Target, a DUF4406 domain-containing protein: MSRSSFYNSEGYPDPTAYMATRHLDHPLLTVLDKPVVYICSPYSGDIKTNVRLARSFSAVAVAKSTVPIAPHLVFPQFMDDEDPLDRELAMQMNHILLSRCDEIWVYQPRISAGMKQEITWAKDAGLPVRFFDIDFTEVTR

Starting nanobody binder, numbered sequentially along its chain: DVQLQASGGGSVQAGGSLRLSCVASQNIFNLYLMGWYRQVPGSQRERVALIVLRVADYAGSVEGRFTISRDNAKNSIYLQMNNLKPEDSAVYYCRAEGRRVYWGQGTQVTVSS

The two are predicted to dock like this:
Amino acid sequence: MSRSSFYNSEGYPDPTAYMATRHLDHPLLTVLDKPVVYICSPYSGDIKTNVRLARSFSAVAVAKSTVPIAPHLVFPQFMDDEDPLDRELAMQMNHILLSRCDEIWVYQPRISAGMKQEITWAKDAGLPVRFFDIDFTEVTR
Amino acid sequence: DVQLQASGGGSVQAGGSLRLSCVASQNIFNLYLMGWYRQVPGSQRERVALIVLRVADYAGSVEGRFTISRDNAKNSIYLQMNNLKPEDSAVYYCRAEGRRVYWGQGTQVTVSS
Repeated sequence: MSRSSFYNSEGYPDPTAYMATRHLDHPLLTVLDKPVVYICSPYSGDIKTNVRLARSFSAVAVAKSTVPIAPHLVFPQFMDDEDPLDRELAMQMNHILLSRCDEIWVYQPRISAGMKQEITWAKDAGLPVRFFDIDFTEVTR
Repeated sequence: DVQLQASGGGSVQAGGSLRLSCVASQNIFNLYLMGWYRQVPGSQRERVALIVLRVADYAGSVEGRFTISRDNAKNSIYLQMNNLKPEDSAVYYCRAEGRRVYWGQGTQVTVSS
């Protein structure tokens, strides 16, 4: 069986049948209308720790039935954070991505200058801003 | 309501190993954010390990020595603790978050030098 049950005999996706059988294994698959959320957490400084934090925060977003966007898990793969022009371009690209998100989710225990800029952009765009504590539990203001 | 039962604590010599278990009273699909915390008397409770979906994260002091895992079929999470040190001595609590935050009763870990 080289093909998954996701595809029909003609090689096209058959999402109705696939989704029905997948519900037994993963209940999040039943939710098709998911908000896209911008993951706002630190990167610079202790990069190893901050990448682990961003991964954990993103996983929490998935578990809460959202689609996380964490640009600081992506752009450093092919852009140089130590090049000032690359850093400026990355911030510009972050702004564009944020404008396409439904919400911004902020790791409150450590808010960097870059994160403050992102929060300001989100507020200017009228996006919901949600804050999360060290345990990734949402904090009420 | 969800109840969490923690077990597997005990006394061990430095360099030894222990495996903690936390069993939930119901299916853990709705407990997306689970972890282990520890507390020494007179100190605040500190996070030791967290597991969300397939992502595990650890406090720096235990990284490389402790492993958290999740078994949905057994409604359980585990903490494998290797190369134990006296500073790992504490009461260990499991925590889960779903609609609410749930805490288990503690299990004592004591590491002798």

All structures here are computed, so every effect on binding is a prediction rather than a measurement.

## Mutant 1

What happens when the binder takes F29S in CDR1 and V101I in CDR3?

Result: The mutant is predicted to bind more tightly and becomes the parent sequence. The starting design has no reliable placement on the target, so there are no old contacts to compare. Binder Ser29 makes no lasting contact and Ile101 only grazes target Thr137, which leaves the gain unexplained.

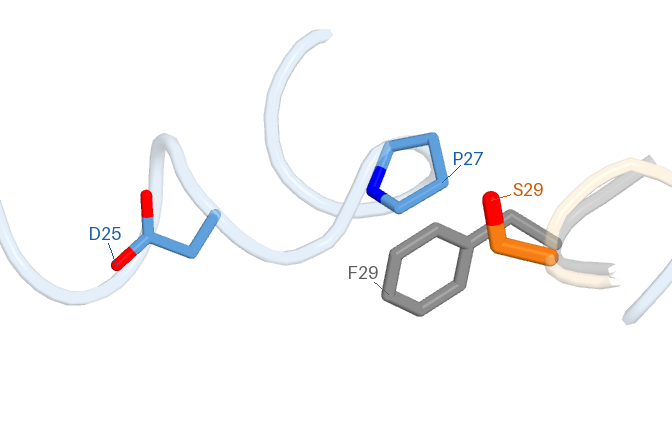
F29S is shown with target Asp25 and Pro27, with the old side chain gray, the new one orange and target residues blue. Throughout, dashed lines are the polar contacts of just the one model drawn; the description keeps to bonds found in a majority of the models.

## Mutant 2

Proline restricts the backbone, so what does A56P do in CDR2?

Result: This edit is expected to reduce affinity greatly, and it is dropped. Binder Ala56 has no consistent target contact, yet with proline the model finds no convincing complex. An effect on loop shape in this sequence is possible, but the contacts give no answer.

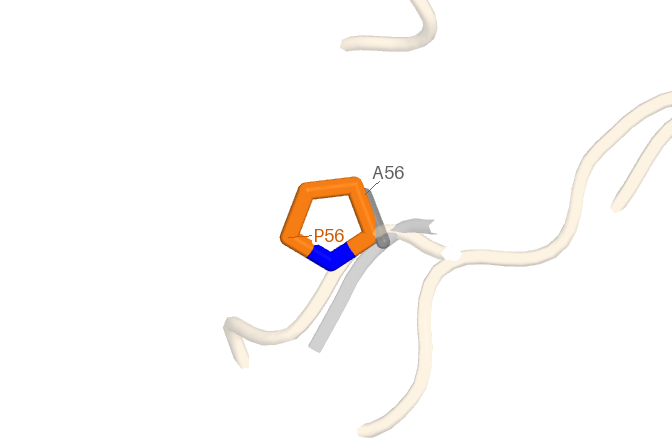
A56P is shown, with no target residue near enough to draw.

## Mutant 3

How does CDR2 respond when V52Y and V55Y turn two valines into tyrosines?

Result: The mutant is far inferior by the score, so both valines stay. In the parent sequence, Val52 rests against target Ala59 and Val60, and Val55 against target Arg55, Ser56 and Ala59. With the tyrosines, the binder's placement becomes uncertain. This helical surface probably lacks room for one or both rings.

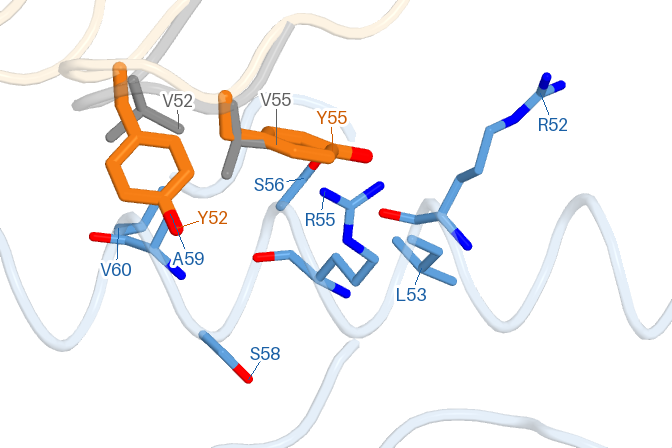
V52Y and V55Y are laid onto the parent's pose beside target Arg52, Leu53, Arg55, Ser56, Ser58, Ala59 and Val60.

## Mutant 4

What follows from shrinking two side chains, with V52A in CDR2 and R100G in CDR3?

Result: The pair is expected to enhance affinity and is carried forward. Binder Ala52 keeps the valine's contact with target Ala59 but not with Val60. Neither arginine nor glycine at binder position 100 holds a steady contact. The binder also shifts: its Leu31 reaches target His26, Leu28 and Leu29, while its Tyr32 leaves target Ala63 and Lys64, giving up a hydrogen bond to the lysine. A small residue at position 52 may suit the helix, though neither edit is tested alone.

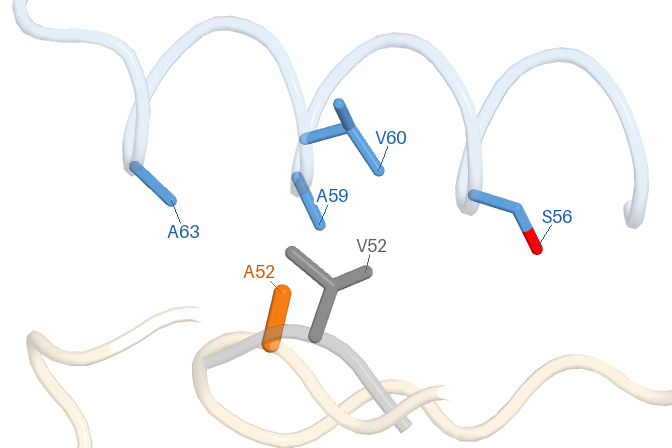
V52A is shown with target Ser56, Ala59, Val60 and Ala63.

## Mutant 5

What is the effect of L31F in CDR1 together with R54A in CDR2?

Result: This mutant is predicted to bind more weakly, and the parent sequence stands. Replacing binder Arg54 removes a positive charge near target Arg55, which should ease repulsion, but Phe31 fails to keep the leucine's contacts with target His26, Leu28 and Leu29. As the binder moves, its Tyr32, Tyr37 and Ala52 gain contacts, while its Leu50 leaves target Val60 and its Arg99 leaves target Pro27. The losses may outweigh the gains.

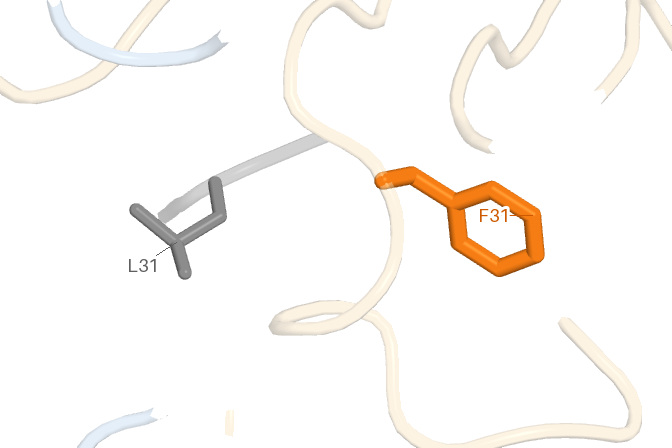
L31F is shown with the old binder laid onto the new pose and no target residue within drawing range.

## Mutant 6

What if two charged CDR2 residues become hydrophobic, through R54I and D57F?

Result: By the score the mutant is far inferior, and neither edit is kept. In the parent sequence, Arg54 sits near the like charge of target Arg55, while Asp57 lies against target Ser56 and hydrogen bonds to it. The mutant has no dependable pose. Losing that bond or accommodating the ring could be responsible, but so could Ile54.

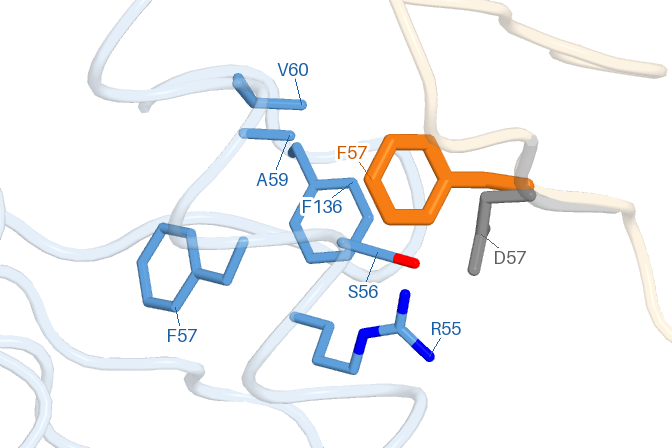
D57F is laid onto the parent's pose beside target Arg55, Ser56, Phe57, Ala59, Val60 and Phe136.

## Mutant 7

How do two leucines fare, D57L in CDR2 and G98L in CDR3?

Result: Together they are expected to reduce affinity sharply, so the parent sequence is unchanged. Binder Asp57 again gives up its hydrogen bond to target Ser56, and Gly98, which only brushes target Pro27, acquires a bulky side chain. The model can no longer place the binder reliably. CDR3 may need glycine's small size or flexibility, but this pair alone cannot tell us.

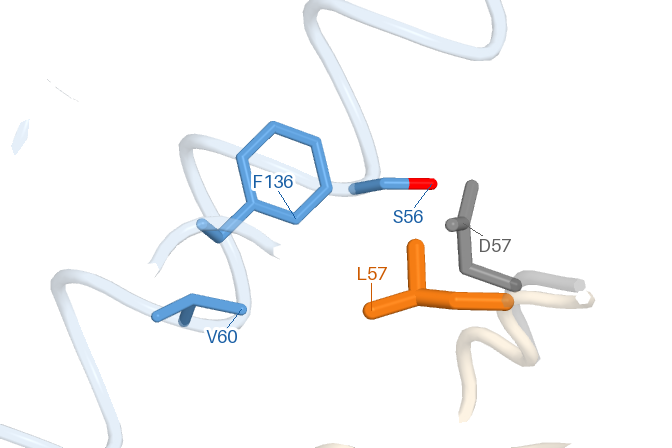
D57L is shown with target Ser56, Val60 and Phe136.

## Mutant 8

What does L33S do by putting a small polar residue into CDR1?

Result: The mutant is superior by the score and becomes the parent sequence. Binder Leu33 presses against target Val60, whereas serine hardly reaches it. The pose changes: binder Tyr32 returns to target Ala63 and Lys64, and framework Tyr37 hydrogen bonds to target Asp135, while binder Leu31 leaves target His26, Leu28 and Leu29. Less bulk at position 33 plausibly lets its neighbors settle onto the target.

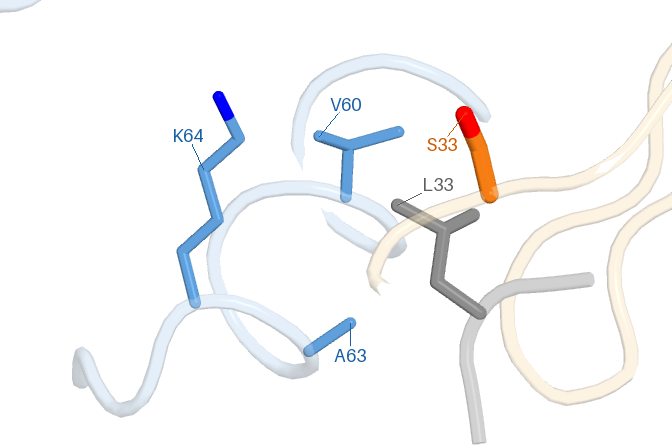
L33S is shown with target Val60, Ala63 and Lys64.

## Mutant 9

What comes of enlarging adjacent CDR1 residues with N30R and L31Y?

Result: The binder is predicted to bind much more weakly, and both edits are discarded. Its Asn30 skims target Pro27, while Arg30 finds no regular partner. Binder position 31 just grazes target Ala63 as either leucine or tyrosine. Such small contact changes do not explain so large a loss.

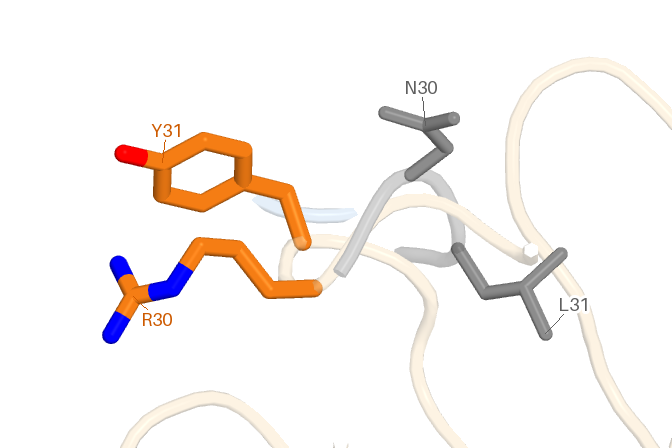
N30R and L31Y are shown with the old binder laid onto the new pose and no target residue close enough to draw.

## Mutant 10

What happens when L53R brings a positive charge into CDR2?

Result: The edit is expected to reduce affinity, so leucine stays. Binder Leu53 covers a nonpolar patch formed by target Ala59, Val62 and Ala63. Arginine still meets Ala59 and Val62 but loses Ala63, and its charged tip is probably a poor match for this surface.

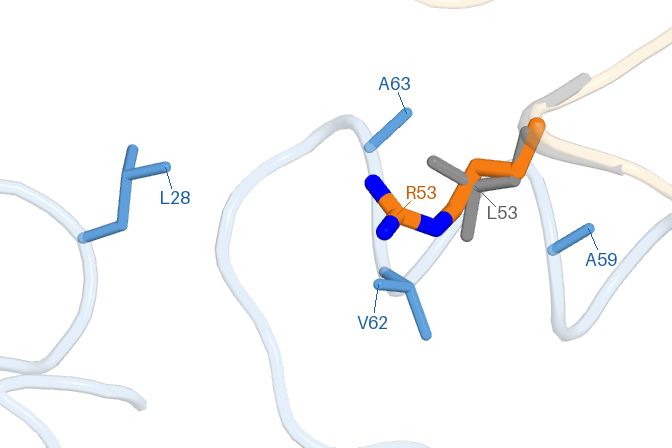
L53R is shown with target Leu28, Ala59, Val62 and Ala63.

## Mutant 11

And what if L53R comes with S29Y in CDR1?

Result: This combination is far inferior to the parent sequence by the score and is set aside. Of the leucine's patch, binder Arg53 now holds only target Ala59. Binder Ser29, which in the current pose sits against target Pro27, loses that contact as tyrosine. The larger drop suggests that S29Y adds a cost, at least alongside arginine.

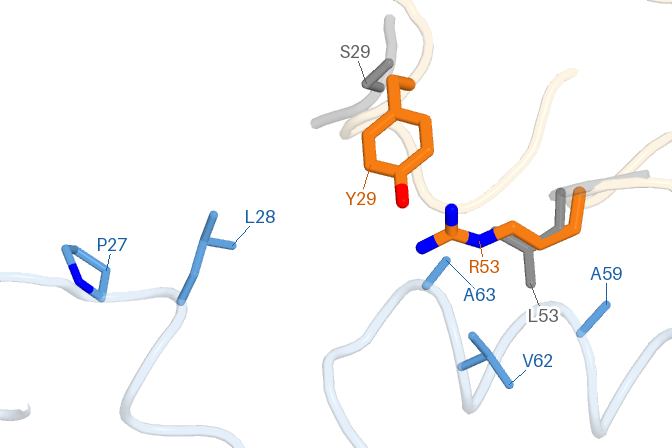
S29Y and L53R are shown with target Pro27, Leu28, Ala59, Val62 and Ala63.

## Mutant 12

How do two conservative edits fare, L50V in CDR2 and I101L in CDR3?

Result: The mutant is predicted to bind far more weakly and is not kept. Binder Leu50 lies against target Phe136, and the shorter valine loses that contact. Binder Leu101 meets target Thr137 more fully than isoleucine does. The lost hydrophobic contact is the likelier cause, although the edits are not separated.

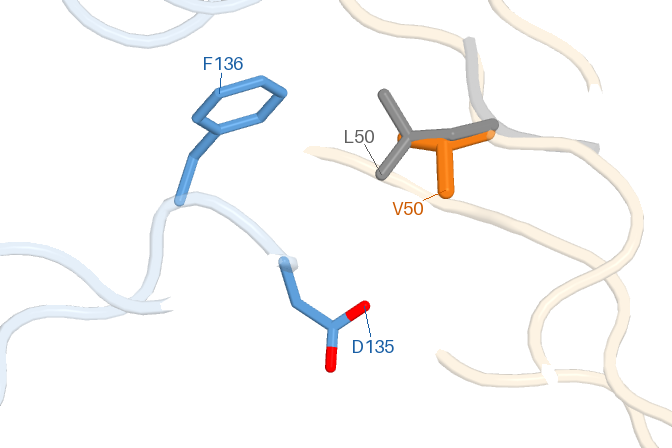
L50V is shown with target Asp135 and Phe136.

## Mutant 13

What does the CDR2 edit D57L do by itself in the current parent sequence?

Result: It is expected to enhance affinity and is carried forward. In this pose binder Asp57 forms a salt bridge with target Arg52. Leucine trades that for packing against target Arg52, Ser56 and Phe136, and burying nonpolar surface may be worth more here than pairing charges. This casts suspicion on G98L in mutant 7, though the parent sequence and its pose have changed since then.

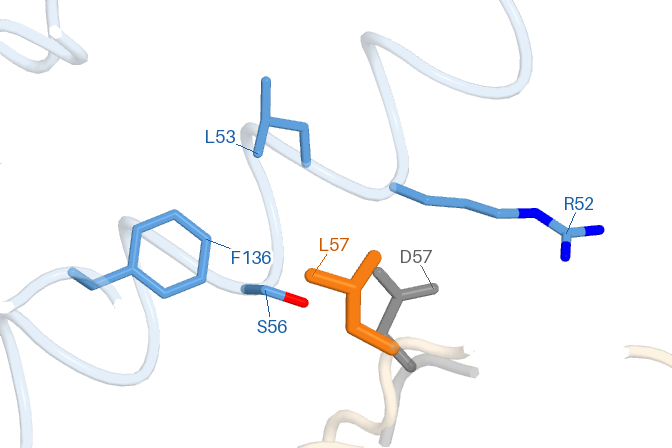
D57L is shown with target Arg52, Leu53, Ser56 and Phe136.

## Mutant 14

What happens when S33Y gives CDR1 a larger side chain that still carries a hydroxyl?

Result: The mutant is far inferior by the score, so serine remains. Binder Ser33 only brushes target Val60, whereas tyrosine packs against it and hydrogen bonds to target Thr137 and the backbone of Asp135. These added contacts do not explain the loss. Since serine also outperforms leucine, bulk here may hinder the fit of the wider interface.

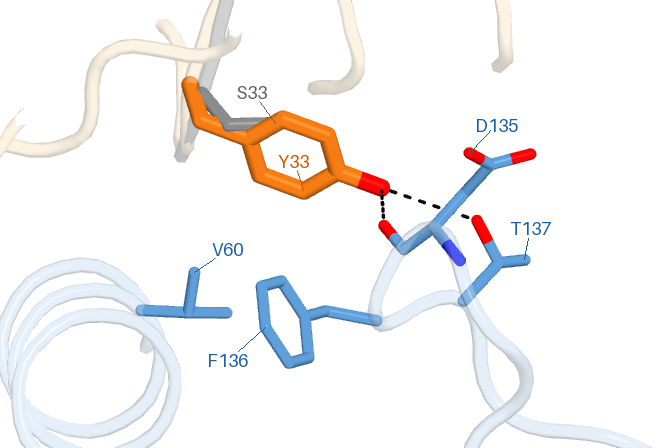
S33Y is shown with target Val60, Asp135, Phe136 and Thr137.

## Mutant 15

What follows when CDR2 takes both L50F and A56P?

Result: The mutant is predicted to bind more tightly, and both edits are kept. Binder Phe50 retains the leucine's contact with target Phe136 and adds Val60, while Pro56, like alanine, scarcely meets target Ser56. Elsewhere, binder Leu53 picks up target Ala63 and binder Val55 loses target Ser56. The ring's reach is a plausible reason, but neither edit can take sole credit. Proline, so costly in mutant 2, is at least tolerated in this setting.

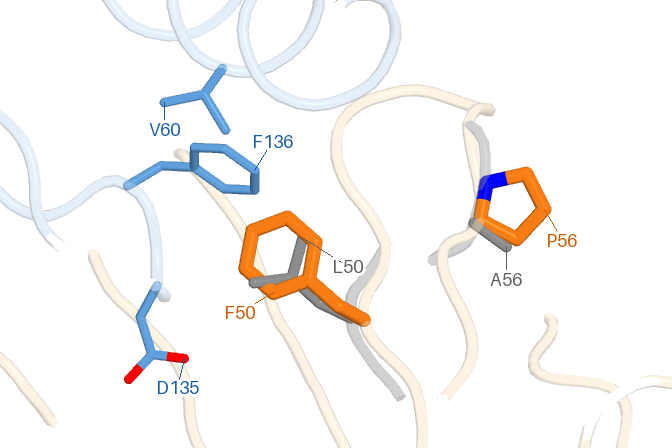
L50F and A56P are shown with target Val60, Asp135 and Phe136.

## What the target wants

Mutant 15 is the best design overall, with a confidently modeled interface, and it is predicted to bind far more tightly than the start. It carries F29S, L33S, L50F, V52A, A56P, D57L, R100G and V101I.

Final sequence: DVQLQASGGGSVQAGGSLRLSCVASQNISNLYSMGWYRQVPGSQRERVAFIALRVPLYAGSVEGRFTISRDNAKNSIYLQMNNLKPEDSAVYYCRAEGRGIYWGQGTQVTVSS

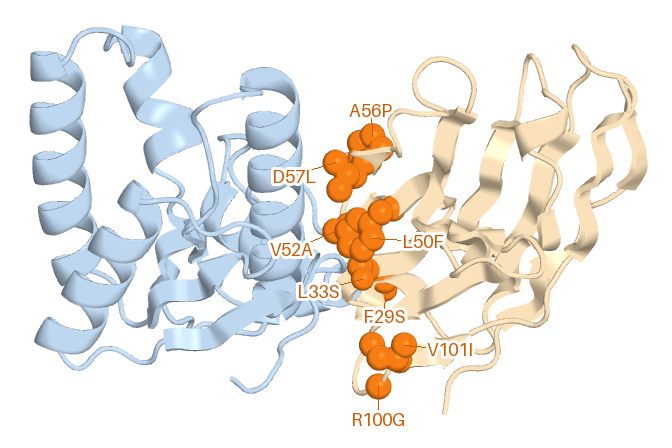
The whole final complex shows the target in pale blue, the binder in pale orange and side chains that differ from the start as orange spheres.

The predictions favor a hydrophobic CDR2 fitted to the target's helix and neighboring loop. Binder Phe50 spans target Val60 and Phe136, and binder Leu57 meets target Arg52, Ser56 and Phe136. Around target Ala59, the binder's small Ala52 and aliphatic Leu53 and Val55 cover the helix, with Leu53 extending to target Val62 and Ala63.

Around this core, the models favor polar and charged partners. Binder Tyr32 lies on target Ala63 and Lys64. Target Asp135 takes a hydrogen bond from binder Tyr37 and a salt bridge from binder Arg47, which also hydrogen bonds to the backbone of target Ile134. Binder Glu63 pairs with target Arg52, and binder Glu97 with target Lys64, while the binder's Arg95 and Glu97 both hydrogen bond to target Thr137. None of these positions is edited, so their value is inferred from contacts alone.

The predictions disfavor bulk at binder position 33 and arginine at 53. Less certainly, because the evidence comes from paired edits, they disfavor tyrosines at 52 and 55, a shorter side chain at 50, larger residues at 29 to 31 and leucine at 98.